# Mutating a minibinder against citrate synthase

The surface this binder covers on citrate synthase from Gammaproteobacteria is a patchwork of loops, bordered by parts of helices and strands. It offers a mix of nonpolar side chains, charged groups and exposed backbone. The binder is a 65-residue protein that meets it with two helices and the loop between them.

Target sequence: MVKNVDESSRNDAFCDKISTAIWQETPSAENPYTINEARCHGYEHLALINNRSFSEVLFLLFQGELPTPEQHQLLERLLTSLIHPGPRHNACRAAMNAAVSKTHVSNILPLSLNVFSGEQGGSHEVFQAMKYLQQHYETSPLDAANTLTKTANTLRMNAAEGDIMPAAGFGTYYGSADNYAKKLVDNLVQSCTAGPHLHWANAMIEGVKDPTISWRIAGVAGACLLDLGFSPYKGELIFQIACAPGIAAQAAEKADSPITEMPFLAEENYVIK

Starting binder sequence: PTYTEQDLASIIRHVASMELDLKMAEGSDGNPIWKAANKRRRARLVRLRAKLVEVEAYVERQRAA

Computed backbone of the complex, before any changes:
């Protein structure tokens, strides 16, 4: 439905104040621009520092509650699984190139995460994978597997370029199954903390008749993030946070390296078309 | 429903964790949103303590058999 904006309503009442439930600061008595205390969702910040891990407070920031022990274990395993997208990933390559070019360090993560937002291996695939799983979770995983197989065949017959993704989060990785993503899932499902979306998607993938169609890392993340109770919007934010450490570390490693520490494109490897 | 020794150990840790959480949130009821959240957190701890009693009773029966 398309709405027209009424010119006479341009003075709509906006709220006078910004509100938040996440973070409260108590001003100091000596200087109101400084603080004596902070609370996150009601919990004293200093108490959280002393009694909770980084990942538990990360969960609290987004969900408004501290995780259960089971949620905490799954989140820790997921964050560690995602900690590095690989040195060949476009975001890591961008970070390393920026570092050898002596880009100011304050720009390294912003530019790298901009590249990470791209459609090739980017973070939005996690959002889409979570939507797919929400829509299909209560169907038969074997029926979904048959649909994936048929969709993959159709994509190949239409001469689709790049990876085949019959569903977001599930498909090929550089032309074949991503065996390492499957190993990550196998490791995660052995844990008593593995949830129903991860188990459902694993049953689906095991039923696919095309050996090149498997888990993509975005599917692994999406299933776990749904099991942790995140929305797709929050899940995409968490995915970016989870991969940033590896991207940052790649840049830091190259910070004092000369530009010759990155490959140079030889003459025969580029053409005028 | 059946329970294991691991289930008992897990729920004991979970109860202790939630007790600590409520201690960390002491004094935050002045904010209405957090007051509502703290009420839910207290209710959840009551239910979790009841579950602990159930699990503990089951595991004690299994130890005696």
């Amino acid at each position: 439905m398309v709405k027209n904006v009424d010119e006479s309503s341009r003075n709509d009442a906006f709220c006078d104040k910004i509100s938040t439930a996440i973070w409260q600061e108590t001003p100091s008595a000596e200087n109101p621009y400084t603080i004596n205390e902070a609370r996150c969702h009601g919990y004293e910040h200093l108490a959280l520092i002393n009694n909770r891990s980084f990942s538990e407070v990360l969960f609290l920031l987004f969900q408004g509650e501290l995780p259960t022990p089971e949620q905490h274990q799954l989140l820790e395993r997921l964050l560690t699984s995602l900690i590095h997208p690989g040195p060949r990933h476009n975001a890591c390559r961008a970070a390393m190139n920026a570092a050898v070019s002596k880009t100011h360090v304050s720009n390294i993560l912003p530019l790298s995460l901009n590249v990470f937002s791209g459609e090739q291996g980017g973070s939005h695939e996690v959002f889409q994978a979570m939507k797919y799983l929400q829509q299909h979770y209560e169907t038969s995983p074997l029926d979904a597997a048959n649909t994936l197989t048929k969709t993959a065949n159709t994509l190949r017959m239409n001469a689709a370029e790049g990876d085949i993704m019959p569903a977001a989060g599930f498909g090929t990785y550089y032309g074949s199954a991503d065996n390492y993503a499957k190993k990550l899932v196998d490791n995660l499902v052995q844990s008593c903390t593995a949830g129903p979306h991860l188990h459902w998607a694993n049953a689906m993938i095991e039923g696919v008749k095309d050996p090149t169609i498997s888990w993509r890392i975005a599917g692994v993340a999406g299933a776990c993030l749904l099991d942790l109770g995140f929305s797709p919007y929050k899940g995409e934010l968490i995915f970016q946070i989870a991969c940033a450490p590896g991207i940052a570390a790649q840049a830091a490693e190259k910070a004092d390296s000369p530009i010759t520490e990155m490959p140079f494109l030889a003459e025969e490897n580029y053409v005028i078309k | 429903p059946t329970y294991t020794e691991q289930d008992l150990a897990s729920i004991i840790r979970h109860v202790a964790s939630m007790e600590l959480d409520l201690k960390m949130a002491e004094g935050s009821d002045g904010n209405p949103i957090w007051k509502a959240a703290n009420k839910r957190r207290r209710a959840r701890l009551v239910r979790l303590r009841a579950k602990l009693v159930e699990v503990e009773a089951y595991v004690e029966r299994q130890r005696a058999a």

All structures and binding effects described here come from computation rather than experiment. Each variant is made from the best design so far, the current lead, and compared with it.

1. The binder mutations M24→W in the first helix and R41→V in the second are together predicted to weaken binding greatly. In the current lead, M24 rests against the target's Y43, A47 and L48, and its backbone hydrogen bonds to that of target E44. Binder R41 forms a salt bridge with target E65 and hydrogen bonds to the target's Y43 and the backbone of its H41 and G64. The variant cannot be placed reliably on the target. Tryptophan may be too bulky, and valine has no polar tip, but their effects cannot be separated here.

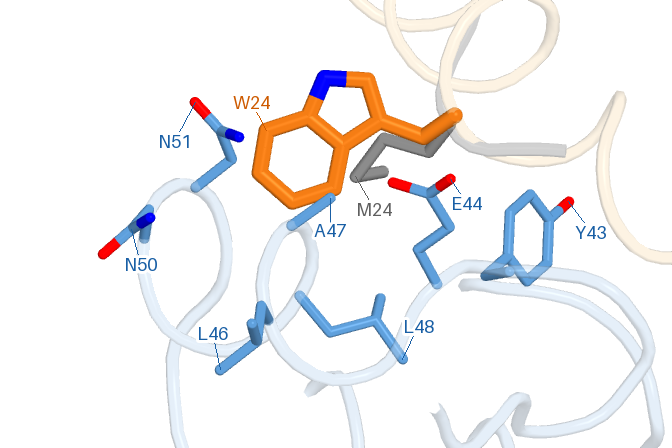
Binder M24→W, overlaid on the earlier design's pose near target Y43, A47 and L48, with the old side chain gray, the new one orange and target residues blue. These views use one predicted model apiece and draw its polar contacts as dashes; the discussion ignores those that don't recur across predictions.

2. D21→F, in the binder's first helix, is predicted to impair binding. The aspartate lies against the target's Y43 and L66 and pairs with the charge of its R52. With phenylalanine, no dependable binding arrangement emerges. A large ring probably fits poorly here, and it offers the arginine no hydrogen-bonding oxygen.

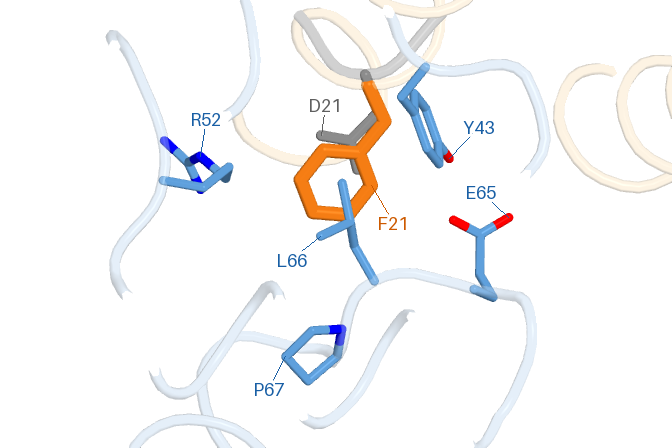
Binder D21→F beside target Y43, R52 and L66.

3. Combining M24→Y and A25→R, at the end of the binder's first helix, is predicted to weaken binding sharply. Both original residues touch target Y43, while the variant's contacts are too uncertain to describe. Two larger side chains may crowd that tyrosine, though either mutation could be responsible.

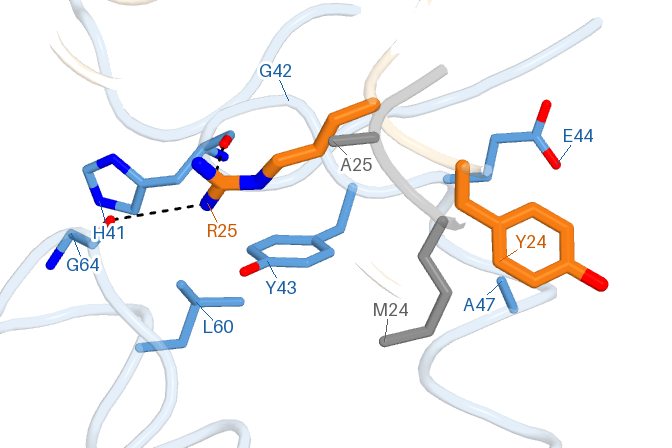
Binder M24→Y and A25→R near target G42, Y43, E44 and A47.

4. With S17→V in the binder's first helix and E26→R in its loop, predicted binding is about the same, so neither is kept. Valine gives up the serine's hydrogen bond to target R52 and only grazes that residue, while binder M24 gains contact with target N51. Position 26 keeps its backbone hydrogen bond to target R39, which may explain why reversing the side chain's charge appears tolerable.

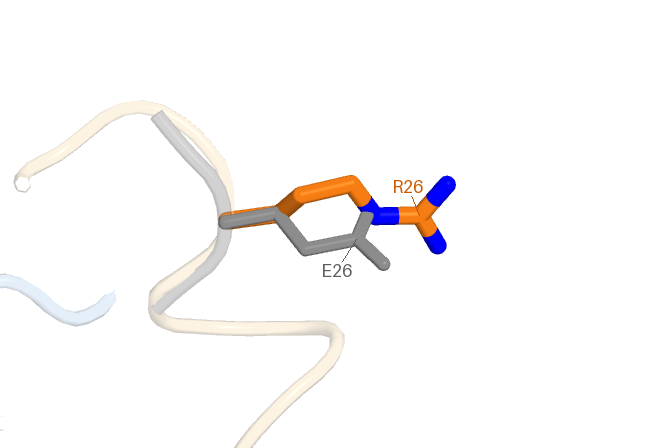
Binder E26→R, with no target residue near enough to be drawn.

5. On its own, R41→I in the binder's second helix is predicted to weaken binding. Isoleucine's side chain can form neither the salt bridge to target E65 nor the hydrogen bonds to target H41, Y43 and G64. Their loss is the likely cause, although the variant has no trustworthy modelled position.

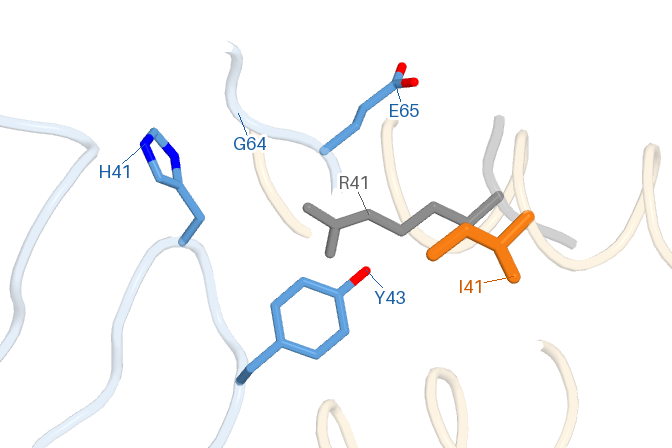
Binder R41→I among target H41, Y43, G64 and E65.

6. H14→V, in the binder's first helix, leaves predicted binding essentially unchanged and is not carried forward. Histidine leans on the target's T68 and P69, whereas valine just brushes P69. Those histidine contacts seem to contribute little.

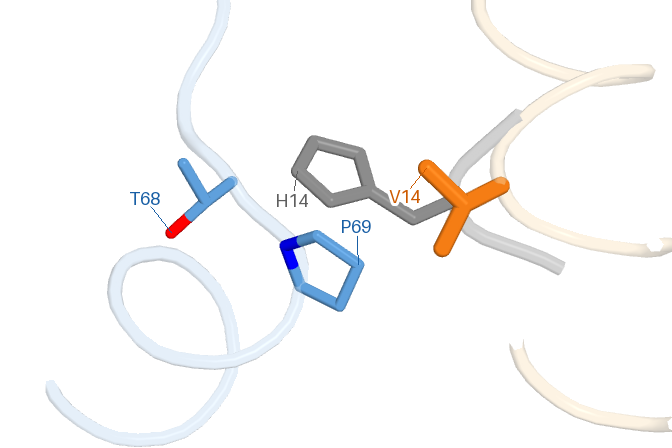
Binder H14→V next to target T68 and P69.

7. The single binder mutation A25→R is predicted to impair binding severely. Alanine's methyl group sits against target Y43, and the arginine variant finds no convincing placement. The long, positive side chain may lack room or be repelled by nearby target R39. This mutation could account for variant 3 by itself, leaving the effect of M24→Y unknown.

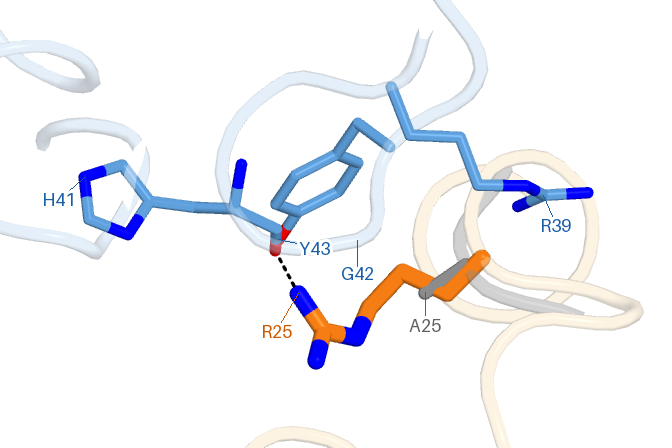
Binder A25→R near target R39, H41, G42 and Y43.

8. Trimming the binder's arginine with R41→A is predicted to weaken binding greatly. A methyl group cannot reproduce the polar network around target Y43 and E65, and the modelled complex is unreliable. The drop is larger than with isoleucine, perhaps because alanine also sacrifices the bulk needed for packing.

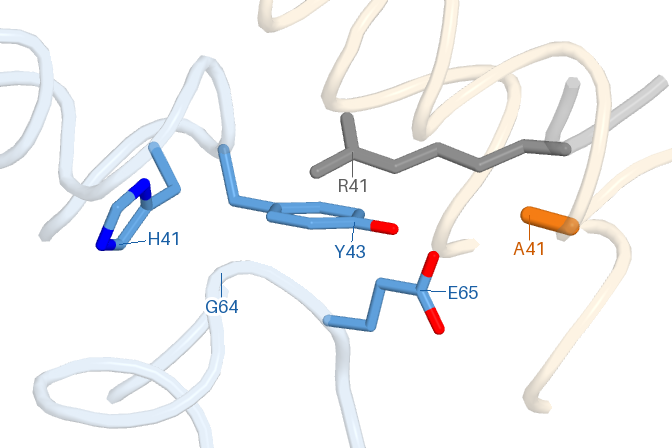
Binder R41→A with target H41, Y43, G64 and E65.

9. D21→N, in the binder's first helix, is predicted to strengthen binding, and this variant becomes the current lead. Asparagine stays against target Y43 and L66, and a hydrogen bond replaces the salt bridge to target R52. Binder L20 and M24 now touch R52 too, and M24 reaches target N51, although binder W34 loses its packing against target A21. Unlike phenylalanine, the amide preserves aspartate's size and ability to hydrogen bond. Being neutral, it may also cost less to bury.

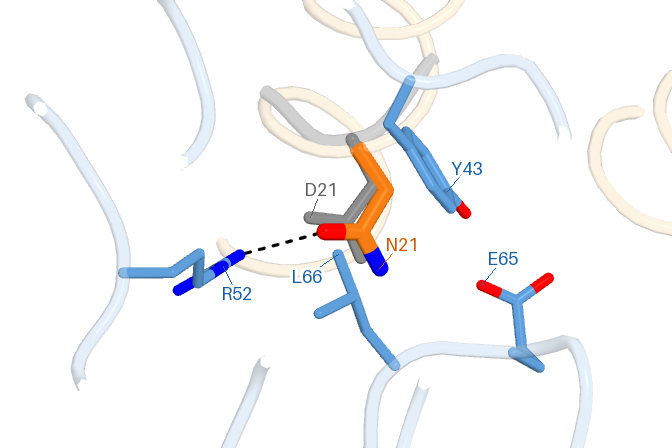
Binder D21→N beside target Y43, R52 and L66.

10. Together, R13→L and A25→D in the binder's first helix make little difference to predicted binding, and the current lead stays. Leucine trades a salt bridge with target E70 for contact with target P69, while aspartate still touches target Y43. Elsewhere, binder R40 gains a salt bridge to target E65, and binder S28 loses contact with target R39. These changes may offset one another. In this pairing at least, position 25 accepts a short acidic side chain.

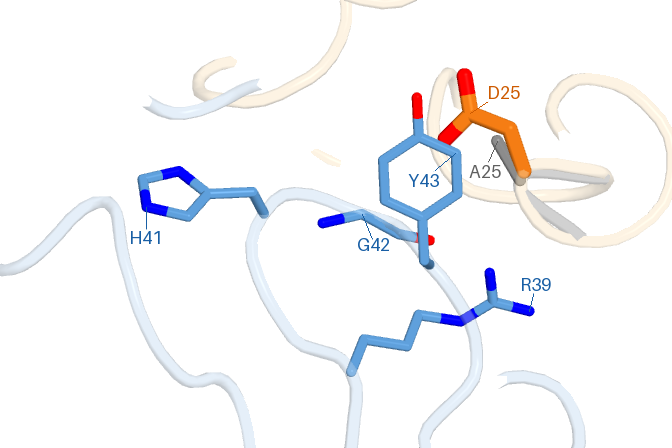
Binder A25→D near target R39, H41, G42 and Y43.

11. Pairing A25→D with R41→M in the binder is predicted to impair binding heavily. Methionine approaches arginine's length but lacks the charged group that engages target E65 and the nearby backbone. No reliable complex is available to inspect. Given variants 5, 8 and 10, R41→M is the likelier cause, though it is not tested alone.

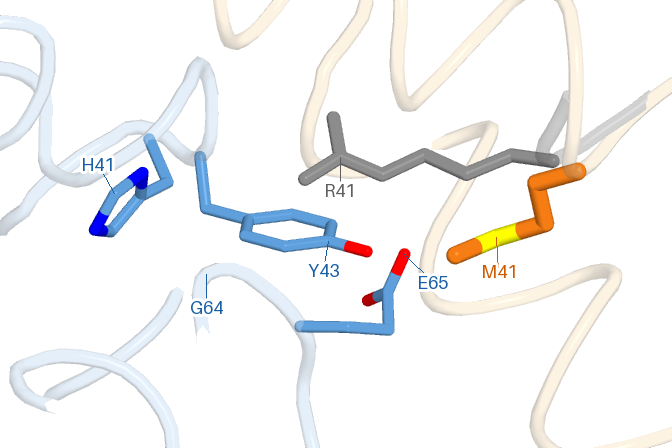
Binder R41→M, overlaid on the earlier design's pose near target H41, Y43, G64 and E65.

12. R13→Y and M24→L, both in the binder's first helix, are predicted to weaken binding. Tyrosine touches target P69 but forfeits the salt bridge to target E70, which also loses its hydrogen bond with binder S10. Leucine retains the backbone bond to target E44 and contact with target Y43, A47 and N51, but falls short of the target's L48 and R52. Binder S28 also parts from target R39. Since variant 10 tolerates losing the same salt bridge, leucine's shorter reach is a plausible cause, but the tyrosine may contribute.

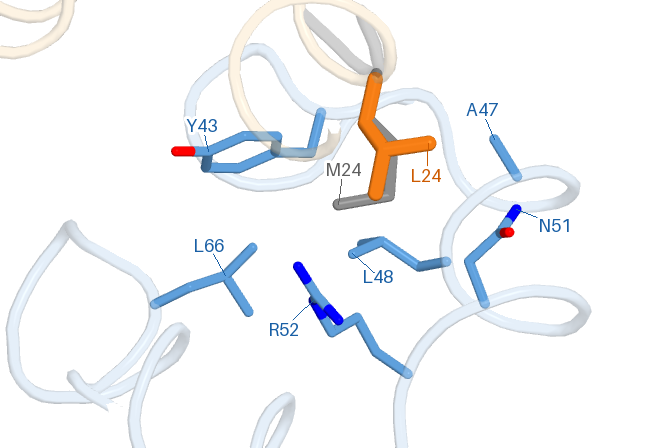
Binder M24→L among target Y43, A47, L48, N51 and R52.

13. E26→A in the binder's loop and W34→Y in its second helix are jointly predicted to improve binding, and both enter the current lead. Alanine keeps the backbone hydrogen bond to target R39. Like tryptophan, tyrosine hydrogen bonds to the backbone of target A21 and lies against target Q24, H41 and G42. It also packs against A21 while giving up contact with R39. The smaller ring may sit more snugly, but neither mutation can be credited alone.

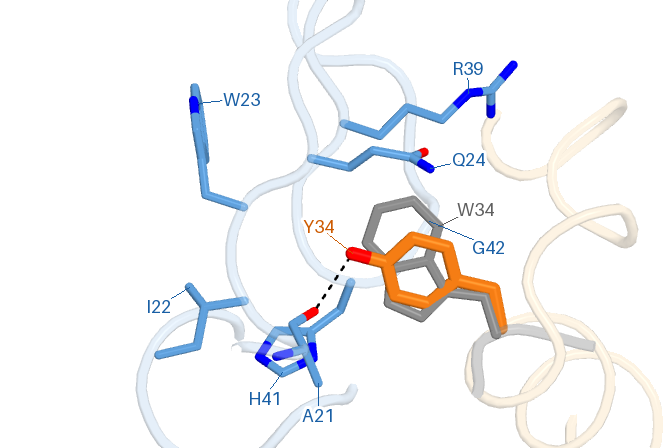
Binder W34→Y near target A21, Q24, R39, H41 and G42.

14. H14→N, in the binder's first helix, is predicted to strengthen binding and is carried forward. By this stage, the histidine touches target P69 and E70 and hydrogen bonds to the latter. Asparagine keeps that bond and the proline contact, and binder S17 now meets target P69 as well. A compact polar residue may let the helix settle better, though the contacts change too little to be sure.

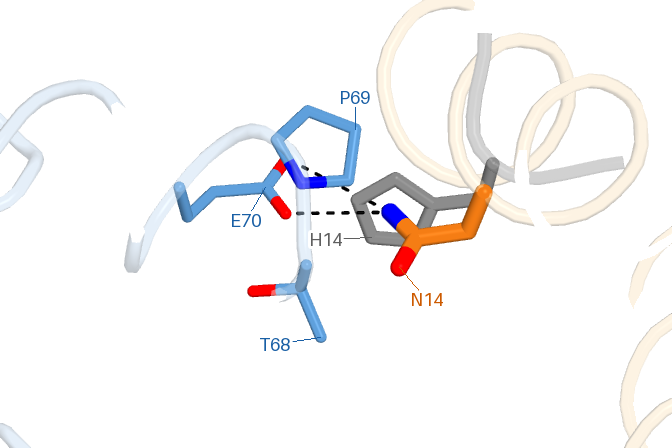
Binder H14→N next to target T68, P69 and E70.

15. After L20→Q in the binder's first helix, predicted binding holds roughly steady, so the current lead keeps leucine. Glutamine retains contact with target N51 and adds hydrogen bonds to it and to target R52, while binder M24 loses touch with N51. The new bonds may merely repay the cost of pulling water away from the amide.

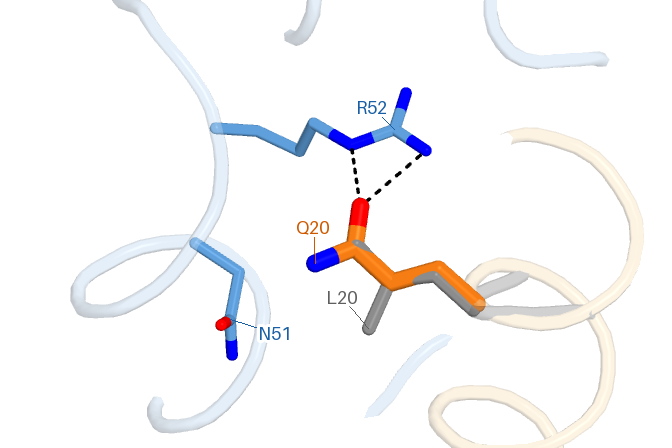
Binder L20→Q beside target N51 and R52.

The best design overall is variant 14, which carries H14→N, D21→N, E26→A and W34→Y. It is predicted to bind far better than the starting design, and its interface is modelled with confidence.

Final binder sequence: PTYTEQDLASIIRNVASMELNLKMAAGSDGNPIYKAANKRRRARLVRLRAKLVEVEAYVERQRAA

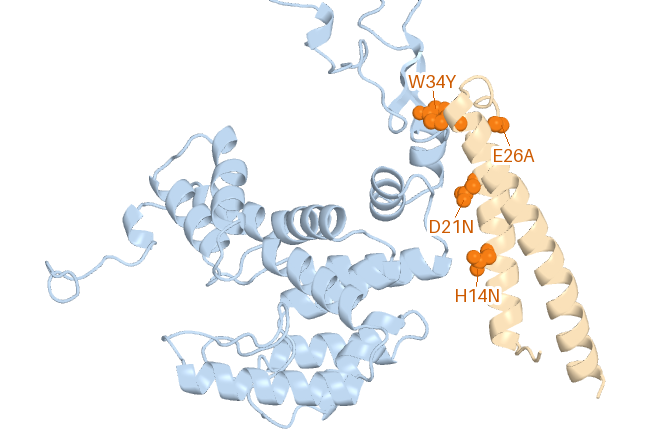
The whole final complex, with the target pale blue, the binder pale orange and the side chains that differ from the start as orange spheres.

The predictions favor a binder that surrounds target Y43 using positions 21, 24, 25 and 41. Arginine is preferred at binder position 41, where it links that tyrosine with target E65 and the nearby backbone. Position 21 does best with asparagine, a small neutral partner for target R52. Flexible methionine suits position 24, although its alternatives appear only in paired mutations. Position 25 favors a short side chain, either alanine or possibly aspartate.

Around this center, the predictions favor binder N14 facing target P69 and E70, and binder Y34, in combination with A26, reaching the backbone of target A21. Binder positions 13, 17 and 20 look more forgiving, and extra hydrogen bonds at 20 bring no clear predicted gain. The changes to avoid in the binder are a nonpolar replacement for R41, a bulky ring at 21 and arginine at 25.